The binder covered a surface built around exposed strands, with a hydrophobic patch running onto a neighbouring helix, a cluster of acidic side chains, and another helix bearing two arginines. This surface belonged to a polymerase nucleotidyl transferase domain-containing protein from Actinomycetes.

Target sequence: MDLRNRWSILNELCRCAERFPGLELWAFGSMLRSEKPNDLDILIVYNDRADLVALRAMGFWEVTVPAVDIIAMTFDEEHHYKFIELTGALRLYPAV

The starting design was an 88-residue minibinder that faced the target with three strands, a loop and its first helix.

Starting sequence: NKEEEEKLLKKNLAKARRKVREGIKEGKPAPVVAYMDVKEKTAKEMAEKILEAIDEIVSKNPEYEIGFVRFEKFGKIWYLSVFVPPKQ

Folding the sequences together gives this model.
Amino acid sequence: MDLRNRWSILNELCRCAERFPGLELWAFGSMLRSEKPNDLDILIVYNDRADLVALRAMGFWEVTVPAVDIIAMTFDEEHHYKFIELTGALRLYPAV
Amino acid sequence: NKEEEEKLLKKNLAKARRKVREGIKEGKPAPVVAYMDVKEKTAKEMAEKILEAIDEIVSKNPEYEIGFVRFEKFGKIWYLSVFVPPKQ
């Protein structure tokens, strides 16, 4: 399943993220199991907070329908909490 | 105004409770994000109420914990992020 083709806003988010090679974007939550999720759950993993700030400034990701619901953490935090492993997240960016 | 703030709080509380309960029911981590286009003082008050609601649910589920809490501003909007994973 190609999630970026399913929701054009996710493709747009990934295109914006290309400007920041140190970022990763991951999809998780009910959107992985449902065609009608309440929101599009996205994890941003970053090292440089300036990249996170810049990406969030490039769009109003959270005001779409369904809303893009963003949680962000550093690579160290993701390693500590094992977010990707425990949620079964799928990588959107960089492309596999 | 107060009516809009009350509606925003109710919306954020309902979302937070749903996300935490769904995560716990599925045996998965529960991230919660609240978006608050209000003054800083009001955002802090809302964030405290939202976190209290999350803590009420988490305290009754001993295999879960609050992993982190973030309260920050991007542009004019305040964000509360709460991550509720299973205990490691």

All structures and binding effects described here were inferred by computation, and none was observed experimentally.

## Variant 1: Y79K

Tyr79, on the binder's third strand, lay against target Arg56 and Glu62. With Y79K set against the starting design, the prediction came out worse. The lysine hydrogen-bonded to the backbone of target Ile70 but brought its positive charge close to Arg56. Repulsion and lost ring packing probably outweighed the new bond.

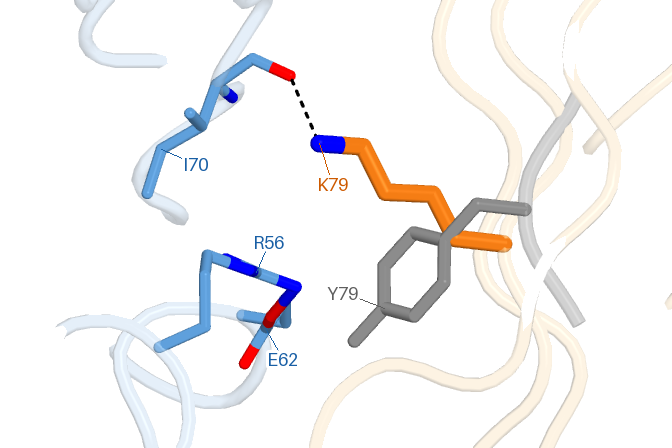
Y79K beside target Arg56, Glu62 and Ile70, with the old side chain gray, the new one orange and target residues blue. Each close-up shows one of several predicted models, with close polar atoms joined by dashes; the discussion ignores those that don't recur across predictions.

## Variant 2: K15H+R18L

On the binder's first helix, Lys15 formed a salt bridge with target Asp69, while Arg18 paired with target Asp39 and touched Asn38. Computed against the running best, K15H+R18L was about flat for binding and was not kept. His15 only grazed the two aspartates, and Leu18 made no lasting contact. Either these salt bridges were worth little, or new packing elsewhere, on target Leu86 and Thr87, offset their loss.

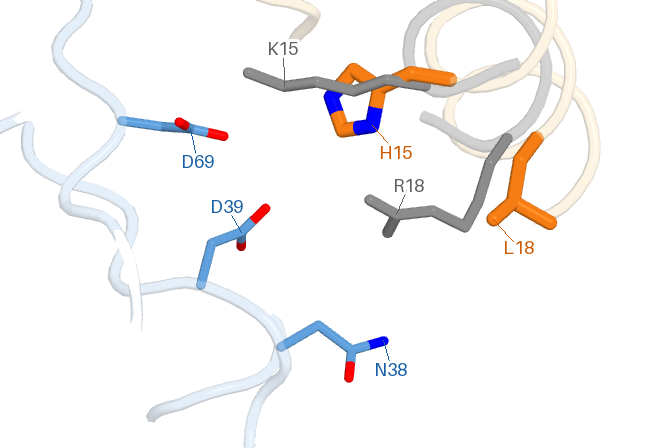
K15H+R18L with target Asn38, Asp39 and Asp69.

## Variant 3: Y35K

Tyr35, on the binder's first strand, rested against target Glu62. Predicted affinity after Y35K stood above that of the running best, and the swap was carried forward. Lys35 formed salt bridges with target Glu62 and Asp69 and a hydrogen bond to the backbone of Val68. Elsewhere, binder Phe83 gained packing on target Leu86 and Thr87, and binder Arg18 lost its salt bridge. A positive charge likely suited this acidic area better than a neutral ring.

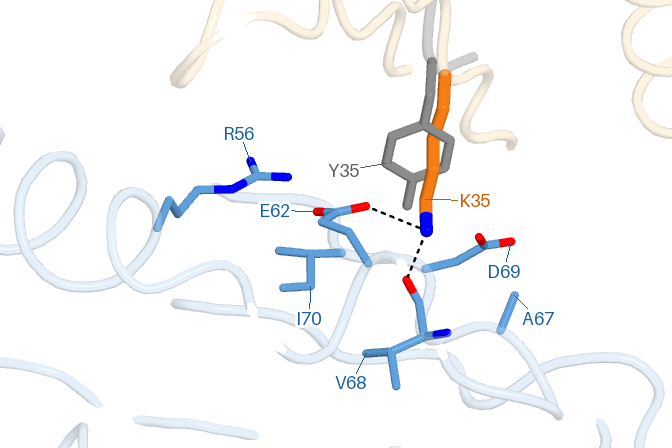
Y35K with target residues including Glu62, Val68 and Asp69.

## Variant 4: V33I

Val33, on the same binder strand, touched target Asp69 and Ile71. The binder with V33I was predicted to roughly match the running best, so valine stayed. Isoleucine met the same two residues, and its extra carbon apparently added little useful packing.

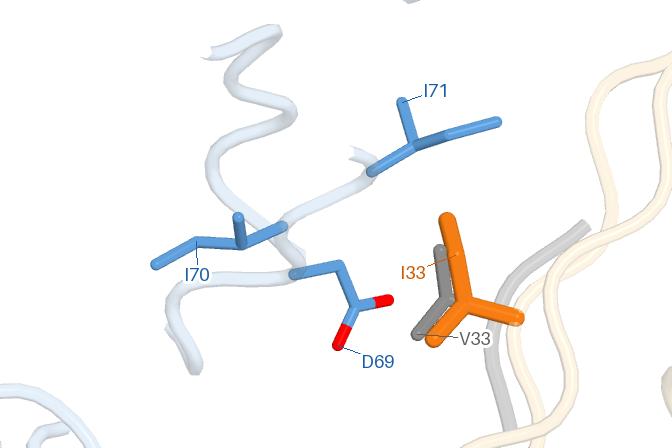
V33I with target Asp69, Ile70 and Ile71.

## Variant 5: E72P+F83P

Glu72, on the binder's second strand, paired with target Arg49. Binder Phe83, on the third, sat against the target's Tyr81, Phe83, Leu86 and Thr87. After E72P+F83P, the binder showed a large computed loss in affinity relative to the running best, and it could not be placed reliably on the target. Proline lacks the backbone NH used in strand pairing, so these swaps may have distorted the sheet as well as removing contacts. Their separate effects were unresolved.

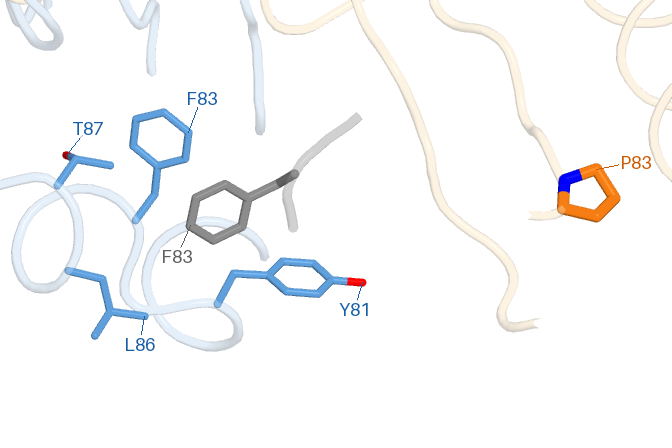
F83P laid onto the earlier design's pose, with target Tyr81, Phe83, Leu86 and Thr87.

## Variant 6: P29V+F68L

Pro29, in a binder loop, touched target Leu86 and Thr87, while Phe68, on the second strand, covered target Ile71, Met73 and Tyr81. For P29V+F68L versus the running best, the predicted verdict was worse. Leu68 kept the same partners, but Val29 only brushed Thr87, and binder Phe83 lost touch with target Leu86 and Thr87. Looser packing over the hydrophobic patch was a plausible cause, though neither swap was tested alone.

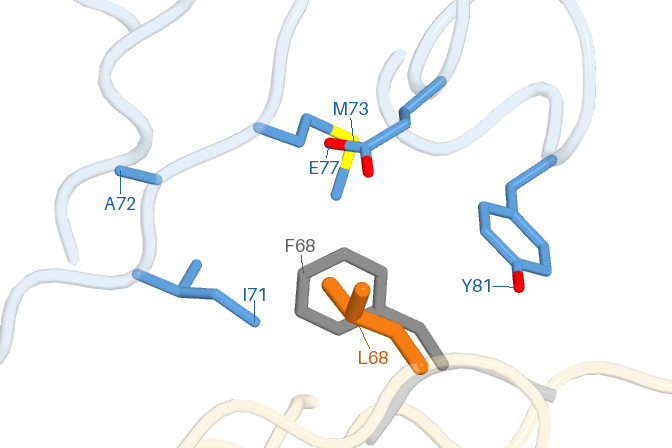
F68L with target Ile71, Ala72, Met73, Glu77 and Tyr81.

## Variant 7: F68E

This swap changed only binder Phe68, the ring over target Ile71, Met73 and Tyr81. Computed against the running best, F68E was strongly negative for binding. Of those partners the glutamate retained only Tyr81, and it lay near the like charge of target Glu77. Binder Gly67 also lost its backbone hydrogen bond to Tyr81. The acid probably paid twice, in lost hydrophobic burial and in repulsion.

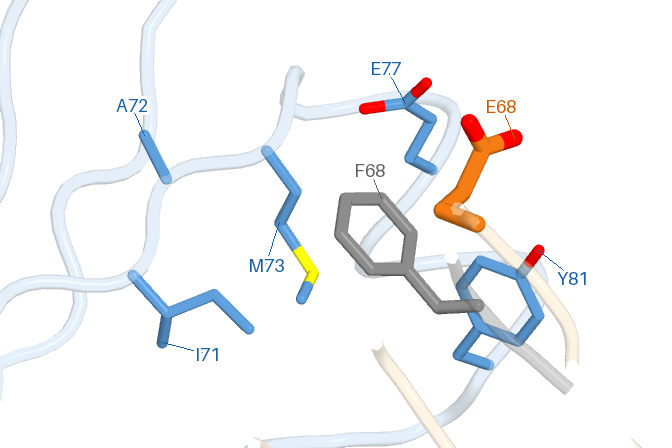
F68E with target Ile71, Ala72, Met73, Glu77 and Tyr81.

## Variant 8: F74A

Phe74, on the binder's second strand, leaned on Leu52, Val53 and Arg56 of a target helix. Modelled affinity after F74A stood far below that of the running best, and no dependable bound arrangement emerged. A methyl group cannot fill the space of a phenyl ring, so the result suggested that Phe74 anchored this side of the interface.

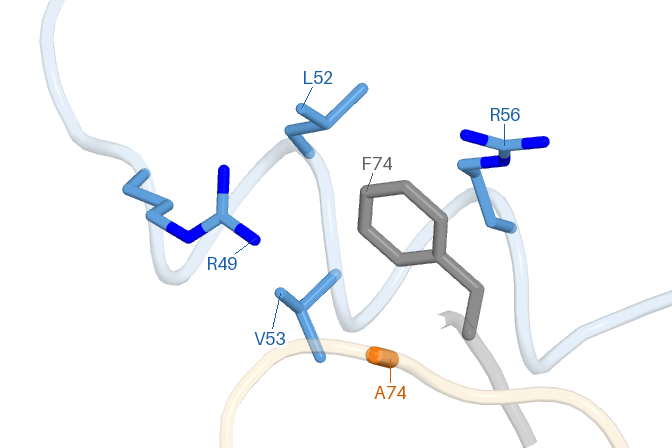
F74A with target Arg49, Leu52, Val53 and Arg56.

## Variant 9: S81L

Ser81, on the binder's third strand, lay against target Ile71. The binder with S81L was predicted to underperform the running best by a wide margin. Its position on the target was uncertain, leaving no contacts to explain the loss. One possibility was that branched leucine fitted poorly in the space serine had occupied, despite having a hydrophobic neighbour.

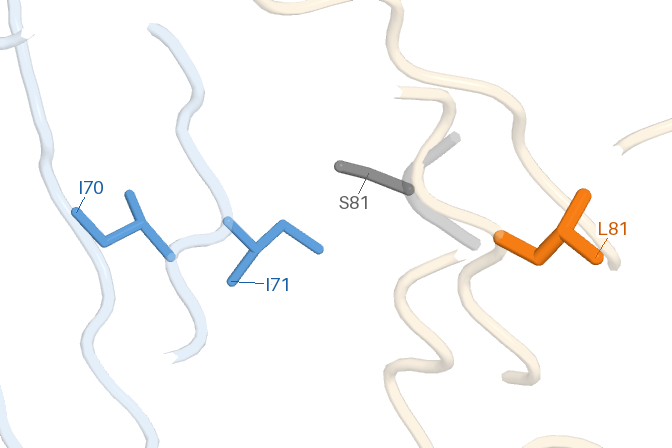
S81L laid onto the earlier design's pose, with target Ile70 and Ile71.

## Variant 10: R18E+V33I

In the running best, binder Arg18 had no stable target partner, and Val33 touched target Asp69 and Ile71. After R18E+V33I, the binder showed near parity in predicted affinity, and neither swap was kept. Glu18 also lacked a partner, Ile33 additionally reached target Ile70, and binder Lys15 gained a salt bridge to target Asp39. Added contacts thus did not guarantee a better prediction.

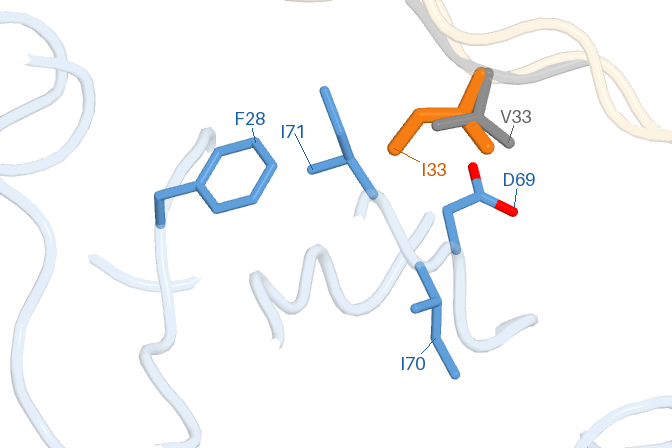
V33I with target Phe28, Asp69, Ile70 and Ile71.

## Variant 11: P31V+R70K

Pro31, on the binder's first strand, touched target Phe28 and Phe83, while Arg70, on the second, paired with target Glu77. With P31V+R70K set against the running best, the prediction came out better, and both swaps were carried forward. Val31 reached target Ile71 as well as both rings, and Lys70 kept the salt bridge. Binder Lys35 lost its link to target Asp69 but held Glu62. Valine favors strands and may have fitted the hydrophobic patch better, although this variant could not divide the credit.

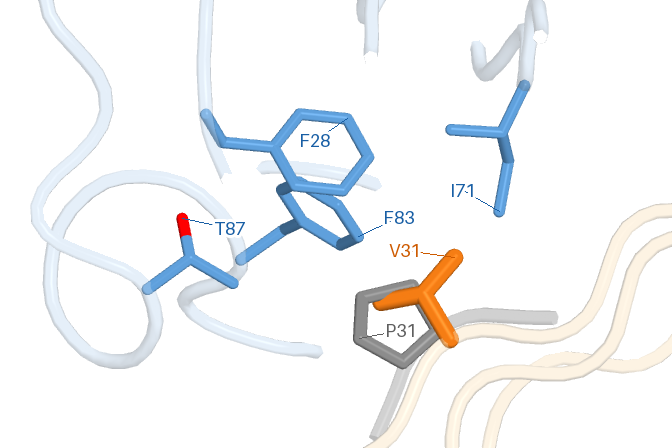
P31V with target Phe28, Ile71, Phe83 and Thr87.

## Variant 12: P29W

The binder's loop residue Pro29 still rested on target Leu86 and Thr87. Computed against the new running best, P29W was essentially flat for binding, so proline stayed. Tryptophan kept Thr87 and exchanged Leu86 for target Phe28 and Gly29, apparently an even trade.

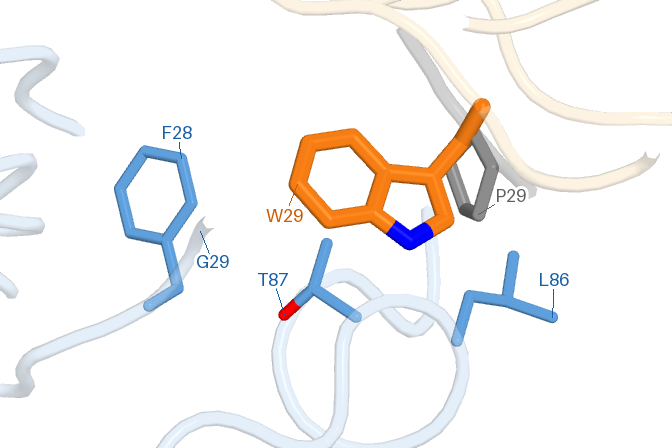
P29W with target Phe28, Gly29, Leu86 and Thr87.

## Variant 13: E56K+K70R

Glu56, on the binder's second helix, had no lasting target contact, and Lys70 paired with target Glu77. Expected affinity after E56K+K70R stood about level with that of the running best, which was retained. Lys56 found no partner, and Arg70 preserved the salt bridge. Either positive residue seemed to serve at position 70, hinting that P31V had driven the earlier gain.

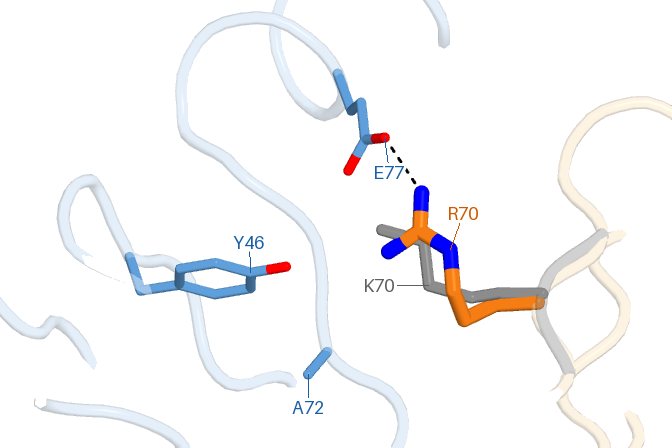
K70R with target Tyr46, Ala72 and Glu77.

## Variant 14: K35R

Binder Lys35 formed a salt bridge with target Glu62. The binder with K35R roughly matched the running best in the prediction, and lysine stayed. Arginine only skimmed target Glu62 and Val63, binder Tyr79 lost its hydrogen bond to Glu62, and binder Val33 gained contact with target Ile71. Positive charge near the acidic area may have mattered more than one particular salt bridge.

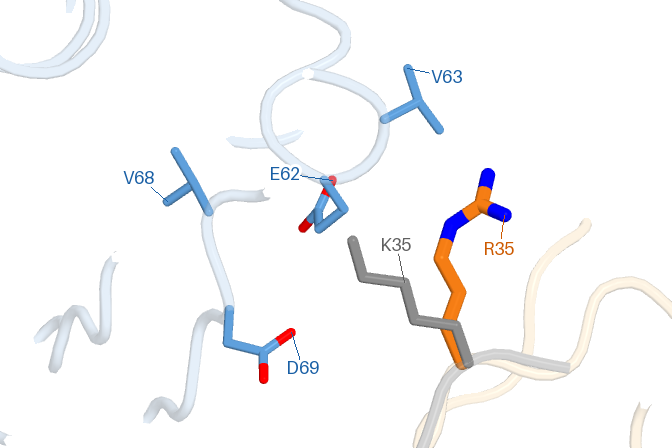
K35R with target Glu62, Val63, Val68 and Asp69.

## Variant 15: S81F+F83M

On the binder's third strand, Ser81 touched target Ile71, and Phe83 met the target's Tyr81, Phe83 and Leu86. After S81F+F83M, the binder showed a predicted loss in affinity relative to the running best. Phe81 still touched Ile71, while Met83 kept both aromatic partners but lost Leu86. Either swap could have been responsible. The loss was milder than with S81L, so bulk alone did not explain the behaviour of position 81.

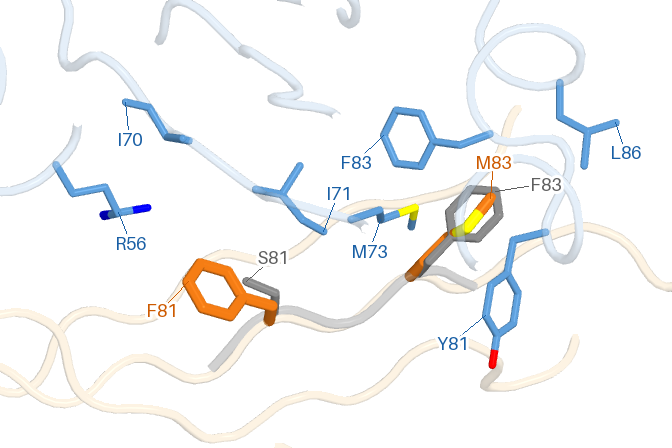
S81F+F83M with target residues including Ile71, Tyr81, Phe83 and Leu86.

## Variant 16: F83K

Here binder Phe83, seated against the target's Tyr81, Phe83 and Leu86, was changed alone. For F83K versus the running best, the computed verdict was far worse. Lysine lay along both target rings but missed Leu86, and binder Ser81 lost contact with target Ile71. Methionine had kept the same partners at position 83 in a less damaging variant, which pointed to the cost of placing a charge in a hydrophobic patch.

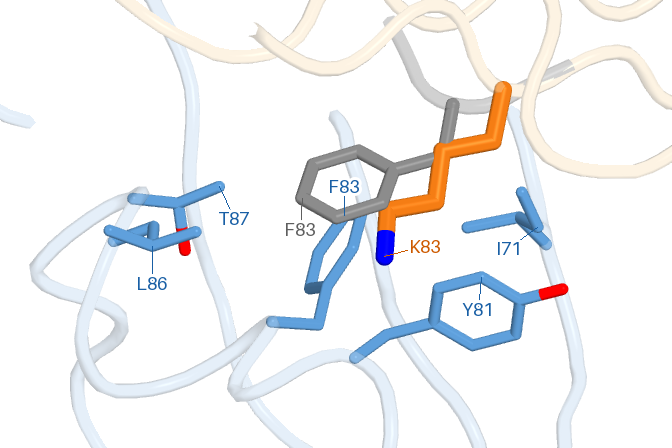
F83K with target Ile71, Tyr81, Phe83, Leu86 and Thr87.

## Variant 17: E72D+F83A

Binder Glu72 paired with target Arg49, and binder Phe83 covered the target's Tyr81, Phe83 and Leu86. Computed against the running best, E72D+F83A was negative for binding. Asp72 preserved the salt bridge, whereas Ala83 lost all three partners and made only glancing contact with target Ile71. The missing ring was the likelier cause, though the shorter acid could have contributed.

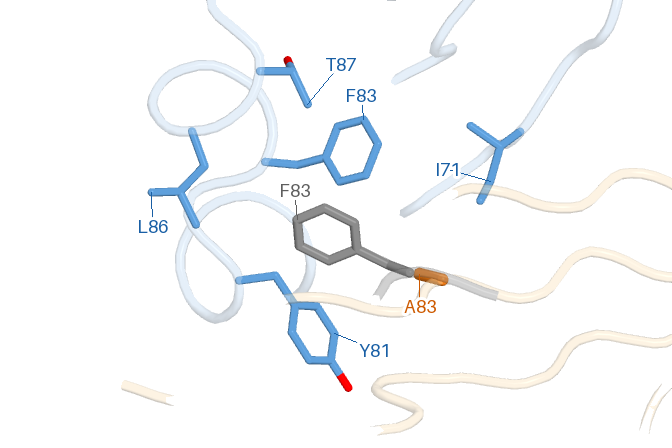
F83A with target Ile71, Tyr81, Phe83, Leu86 and Thr87.

## The overall best design

The best design was variant 11, carrying P31V+Y35K+R70K, and its predicted binding ranked far above that of the start.

Final sequence: NKEEEEKLLKKNLAKARRKVREGIKEGKPAVVVAKMDVKEKTAKEMAEKILEAIDEIVSKNPEYEIGFVKFEKFGKIWYLSVFVPPKQ

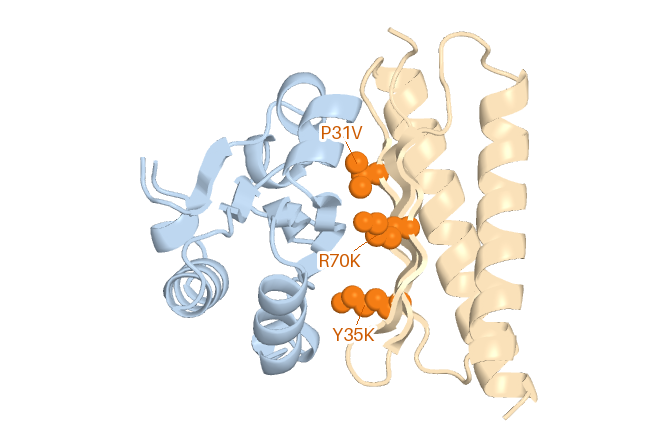
The final complex, with the target pale blue, the binder pale orange and the side chains changed by P31V+Y35K+R70K as orange spheres.

The predictions favored a binder sheet that laid hydrophobic side chains over the target's Ile71, Met73, Tyr81 and Phe83. Phenylalanines at binder positions 68 and 83 did this, with valine at 31 alongside, while Phe74 and Tyr79 covered the target helix around Arg56. Around this core, the favored design matched charges, with a positive residue at 35 near target Glu62, lysine or arginine at 70 for target Glu77, and an acid at 72 for target Arg49. Binder positions 15, 18, 33 and 56 tolerated the swaps tried, and 29 accepted tryptophan.

The predictions argued against charge at binder position 68 or 83, lysine at 79 beside target Arg56, and trimming away the aromatic anchors. They also favored keeping serine at 81 and leaving positions 72 and 83 free of proline.